Client: The target is an AlpA family transcriptional regulator from Comamonas.

Target sequence: MCNLMIENMMKNSISPEDRFLRLPEVLERLTVSRSSFYAGMKTGIFPAPKKLGARTSVWLDSEITEFIRSFYQSK

Starting binder: PPLSPEEKLELFARIAGKAERLYAEKAAGLPERFRRIAREARREARRLARRRIEENIETMDEKAIFGTVMDVWDIKQAEAVDRIERIAAQ

Consultant: All structures and binding effects here come from computation, not experiment.

Client: Binder K63, in helix 3, touches target T31 and hydrogen-bonds to the backbone of target E28. How would binding shift with K to Q at position 63?

Consultant: It is predicted to weaken. Glutamine keeps both contacts and adds a hydrogen bond to T31, though binder F66 loses target Y72. Lysine's positive charge may matter near the acidic E28.

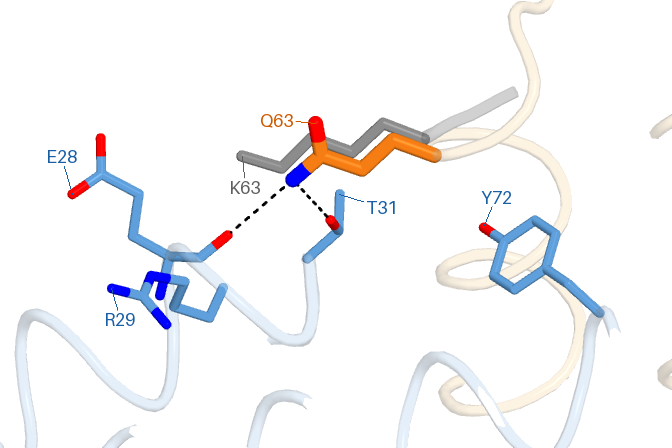
K to Q at position 63 near target E28, T31 and Y72, with the old side chain gray, the new orange and target residues blue. Throughout, dashed lines are the polar contacts of just the one model drawn; the description keeps to bonds found in a majority of the models.

Client: Binder M70 rests against target V32, F46, F67 and F71. Should M to Q at position 70 go into affinity maturation?

Consultant: No; predicted binding drops sharply. No reliable complex emerges, probably because a polar amide suits this hydrophobic patch poorly.

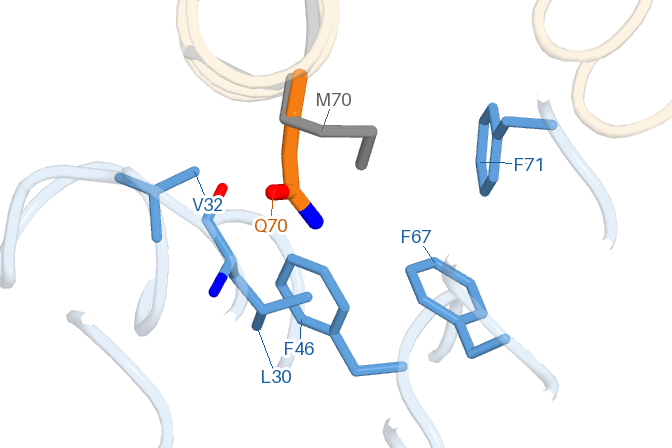
M to Q at position 70, overlaid on the baseline pose near target V32, F46, F67 and F71.

Client: Binder E62 touches target Y72, and binder F66 meets target L30, I68, F71 and Y72. Does E to F at position 62 with F to V at position 66 attach better?

Consultant: No, far less well in the prediction, with no trustworthy pose. Valine may leave a hydrophobic gap, but the two substitutions cannot be separated.

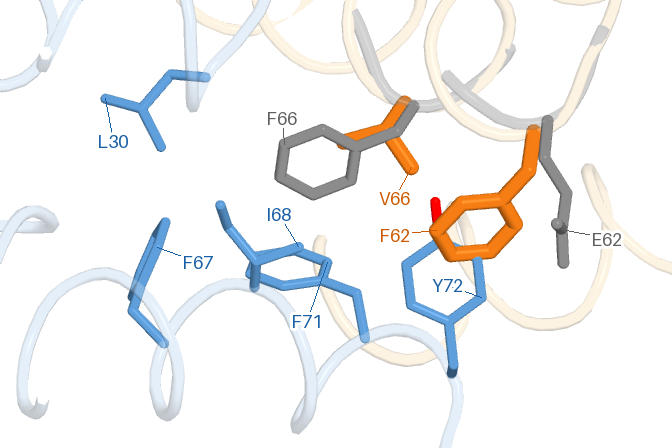
E to F at position 62 and F to V at position 66, overlaid on the baseline pose near target L30, I68, F71 and Y72.

Client: In helix 1, binder I15 contacts target F71 and Y72, while binder Y23 hydrogen-bonds to target T43 and touches I45. What follows from I to R at position 15 with Y to Q at position 23?

Consultant: Predicted binding weakens greatly. The binder's placement becomes uncertain. Both substitutions give up hydrophobic surface, and either could be responsible.

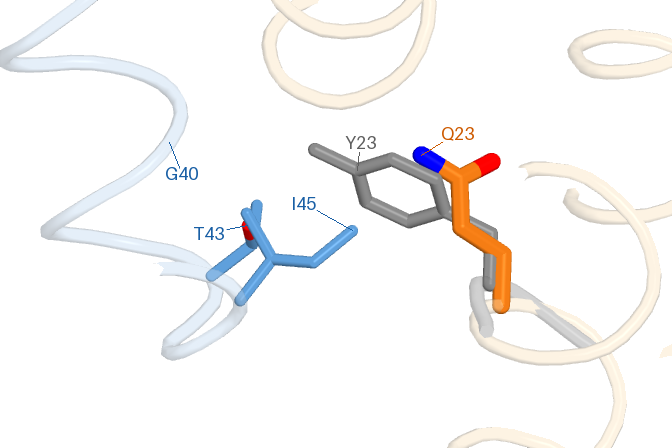
Y to Q at position 23, overlaid on the baseline pose near target T43 and I45.

Client: Should F to L at position 66 go forward alone, replacing the ring against target L30, I68, F71 and Y72?

Consultant: No; it is expected to undermine binding. Leucine keeps F71 and Y72 but loses L30 and I68, suggesting that this site needs size as well as hydrophobicity.

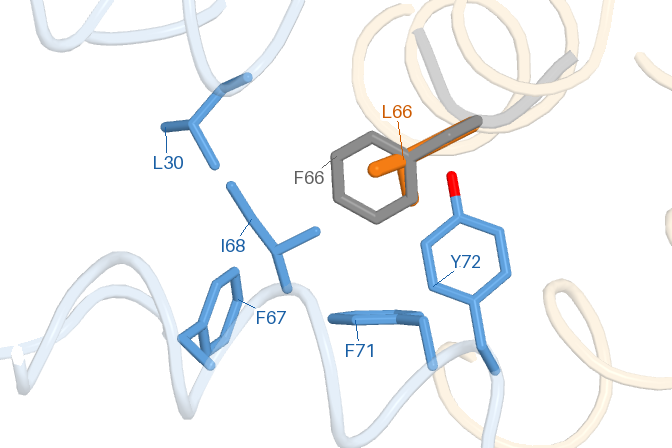
F to L at position 66 near target L30, I68, F71 and Y72.

Client: Does M to S at position 70, facing target V32, F46, F67 and F71, improve attachment?

Consultant: No, the variant is predicted to attach far less well. It has no dependable pose. Like glutamine, serine probably cannot replace methionine's nonpolar packing.

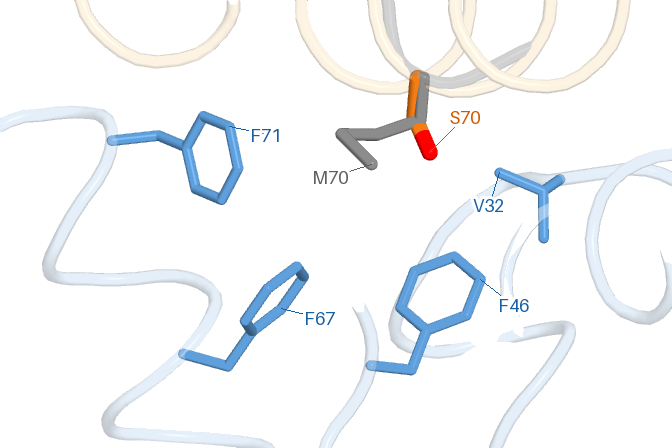
M to S at position 70, overlaid on the baseline pose near target V32, F46, F67 and F71.

Client: Binder D82, in helix 3, forms a salt bridge with target K42. How would D to Y at position 82 affect binding?

Consultant: Predicted binding weakens. The pose is uncertain, but losing the charge pair is a plausible cause.

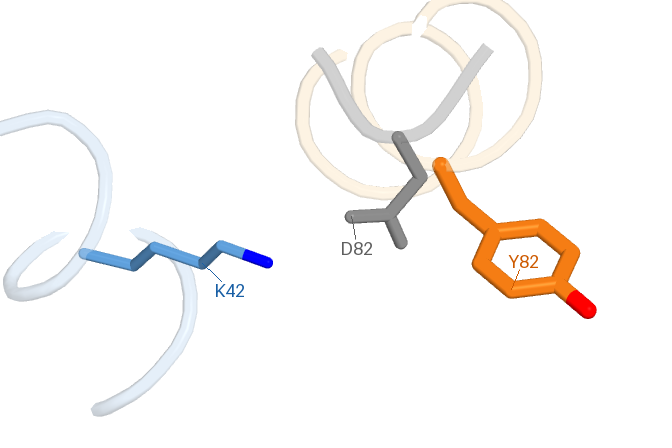
D to Y at position 82 beside target K42.

Client: Binder D74 hydrogen-bonds to target S36 and touches G40 and F46; binder A78 meets target A39. Should we adopt D to H at position 74 with A to T at position 78?

Consultant: No; the pair is predicted to hurt binding. Histidine gains target I45 but loses S36, threonine only grazes A39, and binder D71 loses target V32. Either larger residue might crowd this surface.

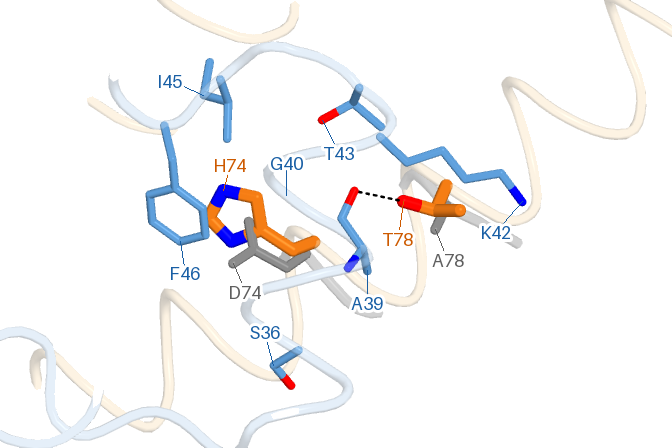
D to H at position 74 and A to T at position 78 near target S36, A39, G40, I45 and F46.

Client: With K to H at position 63, where lysine meets target E28 and T31, does the binder hold better?

Consultant: No, less well by prediction. Histidine loses the E28 hydrogen bond and scarcely reaches T31, while binder R14 loses target Y72. A shorter, mostly neutral side chain seems a poor substitute.

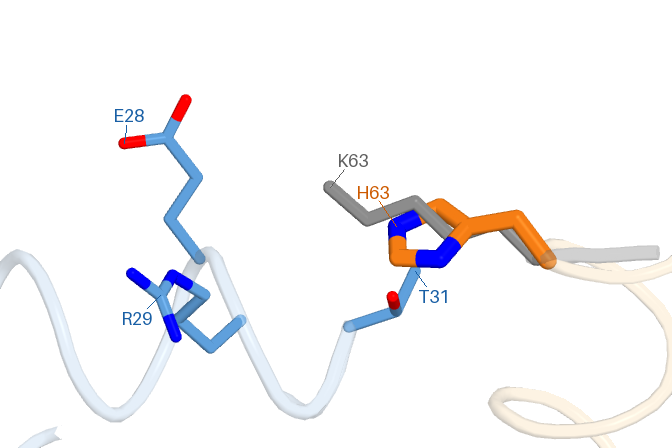
K to H at position 63 near target E28 and T31.

Client: Binder I15 contacts target F71 and Y72, and binder V81 grazes target T43. How does binding respond to I to F at position 15 with V to S at position 81?

Consultant: It is predicted to strengthen, making this the baseline. F15 keeps both aromatic partners, and S81 has no lasting contact. Binder R14 and E62 gain hydrogen bonds to target Y72, while binder F66 loses touch with it. Aromatic packing may help, though neither substitution is isolated.

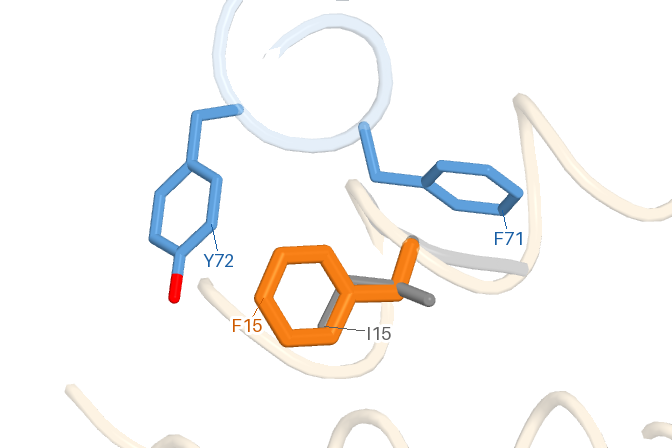
I to F at position 15 beside target F71 and Y72.

Client: Binder K63 still meets target T31 and the E28 backbone. Is K to T at position 63 worth including?

Consultant: No; computed binding falls. The backbones of binder T63 and G67 hydrogen-bond to T31, but the E28 bond disappears. All three replacements lack lysine's full positive charge, which may explain their shared result.

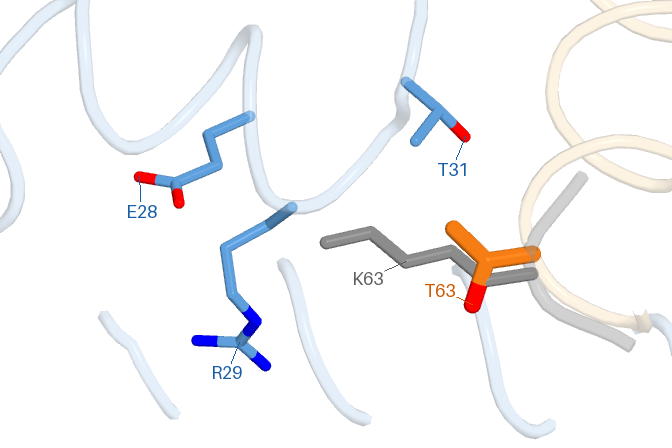
K to T at position 63 near target E28 and T31.

Client: Binder I75 only brushes target S36. Does I to S at position 75 attach better?

Consultant: No, predicted attachment is poorer. Serine makes no stable contact, binder Y23 loses packing against target T43, and binder R21 gains target K75. These contacts offer no clear explanation, although serine tends to favor helices less.

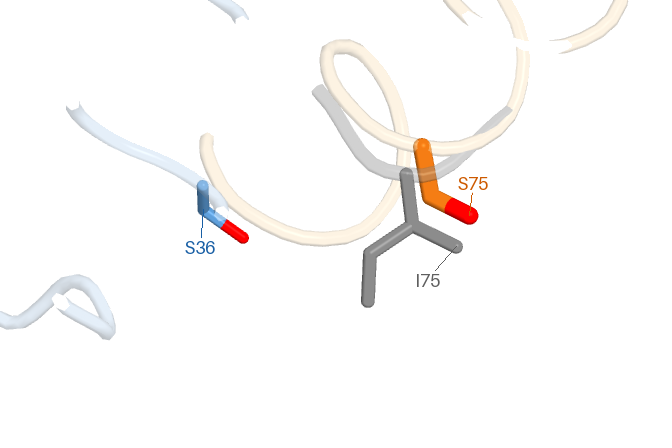
I to S at position 75 beside target S36.

Client: Binder E62 now touches and hydrogen-bonds to target Y72. What would E to D at position 62 do?

Consultant: Predicted binding strengthens greatly, and this becomes the baseline. Aspartate keeps both interactions, and binder R14 and K18 gain contacts with target S74. The shorter acid may let the target's tail settle against helix 1.

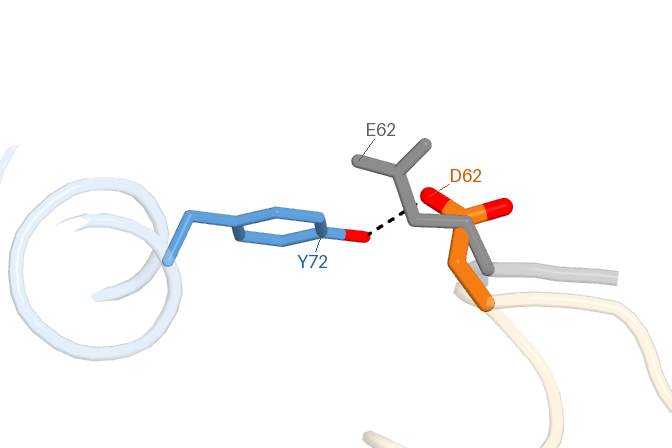
E to D at position 62 beside target Y72.

Client: Should F to Q at position 15, against target F71 and Y72, go into the next round?

Consultant: No; it is expected to undermine binding severely. Glutamine keeps only F71. Despite some new contacts nearby, binder R14 loses its hydrogen bonds to target Y72 and S74, and binder K18 loses S74. Hydrophobic bulk here probably helps hold the tail.

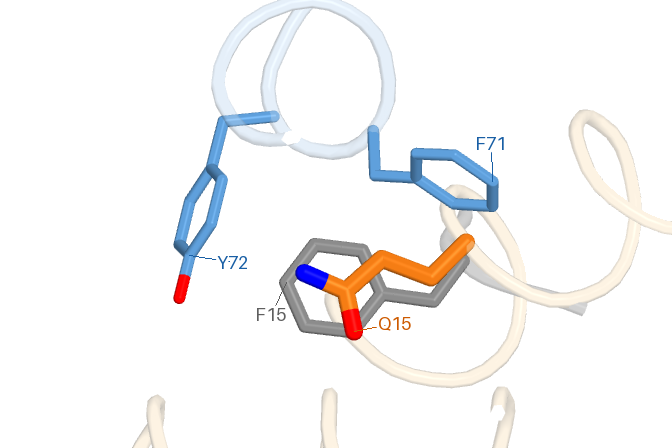
F to Q at position 15 beside target F71 and Y72.

Client: Binder D71 touches target V32 and hydrogen-bonds to S36 and the S33 backbone. Does D to Q at position 71 bind better?

Consultant: No, far worse in the prediction. The pose shifts, and glutamine touches only target T31. A short carboxylate seems suited to accepting both hydrogen bonds at the start of a target helix.

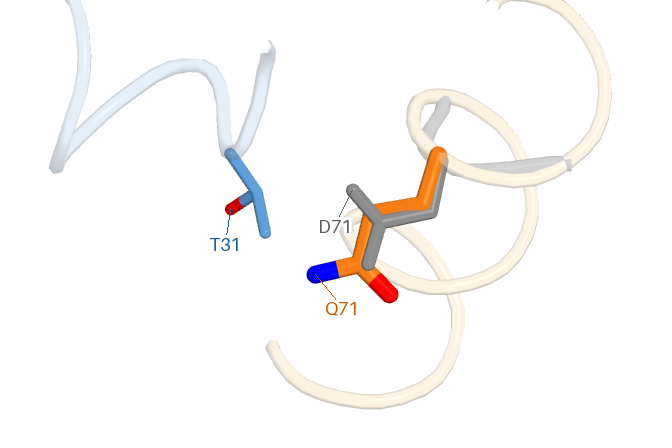
D to Q at position 71 near target T31, with the old binder overlaid on the new pose.

Client: Binder K18 lies along target S70, F71 and S74. How would binding change with K to V at position 18?

Consultant: It is predicted to weaken sharply. No convincing pose remains. Valine may be too short to span those residues, and it also removes a charge.

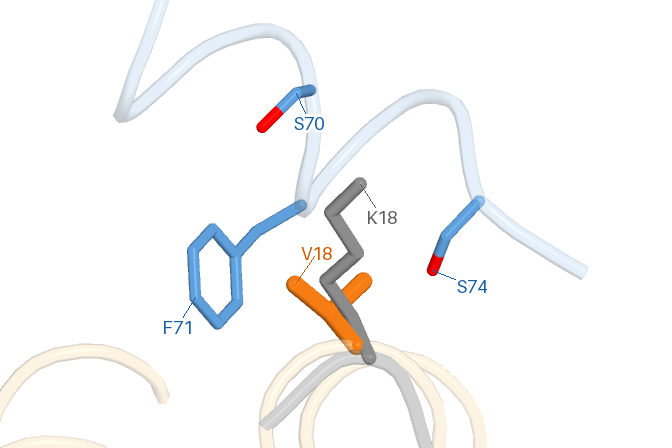
K to V at position 18, overlaid on the baseline pose near target S70, F71 and S74.

Client: Binder D71 bonds to target S33 and S36, and binder D74 now just rests against target S36, G40 and F46. Should we take D to H at position 71 with D to Q at position 74?

Consultant: No; predicted binding declines. Glutamine adds a hydrogen bond to the G40 backbone, but histidine loses both of aspartate's. That loss may be the cause, though the pair leaves it unproven.

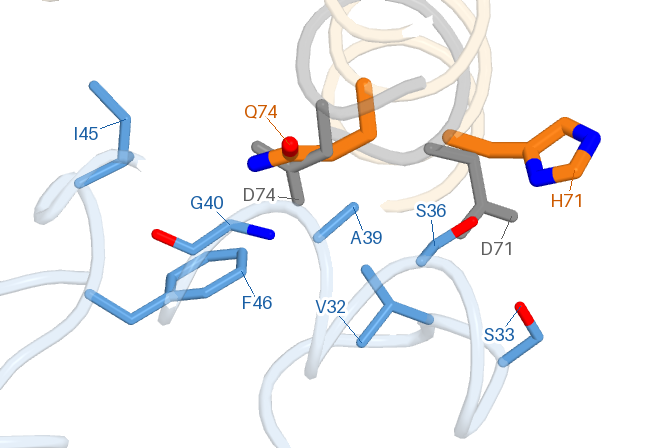
D to H at position 71 and D to Q at position 74 near target V32, S33, S36, G40 and F46.

Client: Does D to A at position 74 alone, facing target S36, G40 and F46, improve attachment?

Consultant: Yes, the variant is predicted to attach better and becomes the baseline. Alanine touches only S36, so added contact is not the reason. It may avoid burying a charge near F46 without adding bulk, and it favors helices.

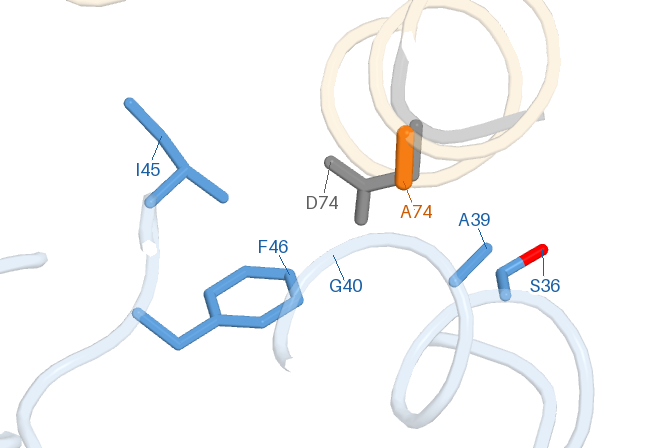
D to A at position 74 near target S36, G40 and F46.

Client: How would binding shift with K to R at position 18, along target S70, F71 and S74?

Consultant: Predicted binding stays about the same, so the baseline keeps lysine. Arginine retains those contacts and adds a hydrogen bond to S70. Either long, positive side chain seems adequate.

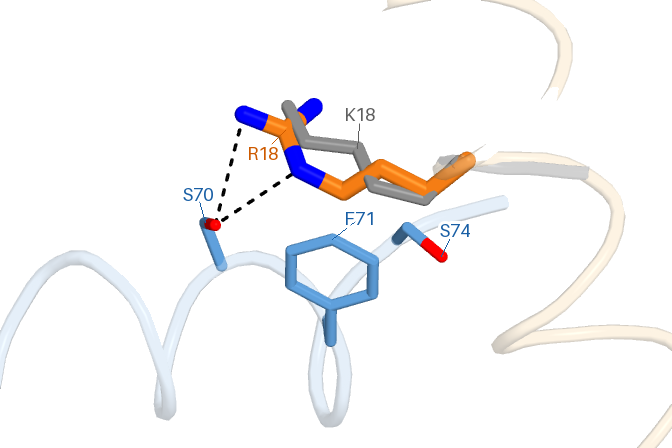
K to R at position 18 near target S70, F71 and S74.

Client: Which design comes out best?

Consultant: The one combining I to F at position 15, E to D at position 62, D to A at position 74 and V to S at position 81. It is predicted to bind far better than the start, with a confidently modelled interface.

Final binder: PPLSPEEKLELFARFAGKAERLYAEKAAGLPERFRRIAREARREARRLARRRIEENIETMDDKAIFGTVMDVWAIKQAEASDRIERIAAQ

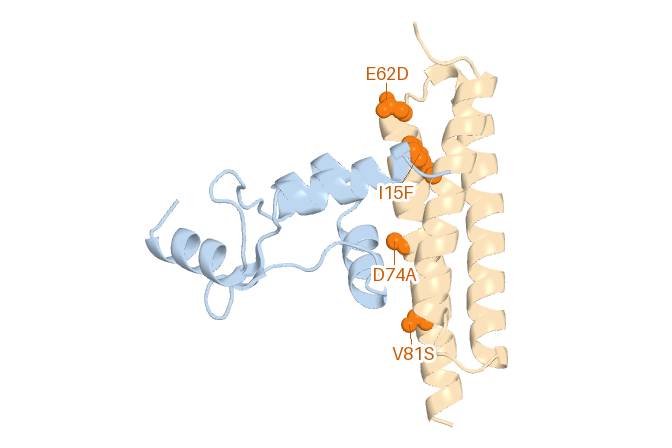
The final complex, with the target pale blue, the binder pale orange and the substituted side chains as orange spheres.

Client: What does this target want from a binder?

Consultant: The predictions favor large hydrophobic residues around target F71, namely binder F15, F66 and M70. They also favor short acids: binder D62 for target Y72, D71 for target S33 and S36, and D82 for target K42. Binder position 18 suits a long, positive side chain, and position 74 suits alanine. Binder K63 and I75 are worth keeping, although the final model shows no steady contact for K63.

The predictions argue against polar residues at binder positions 15 and 70, smaller ones at 18 and 66, and glutamine at 71. An extra hydrogen bond alone does not ensure better predicted binding.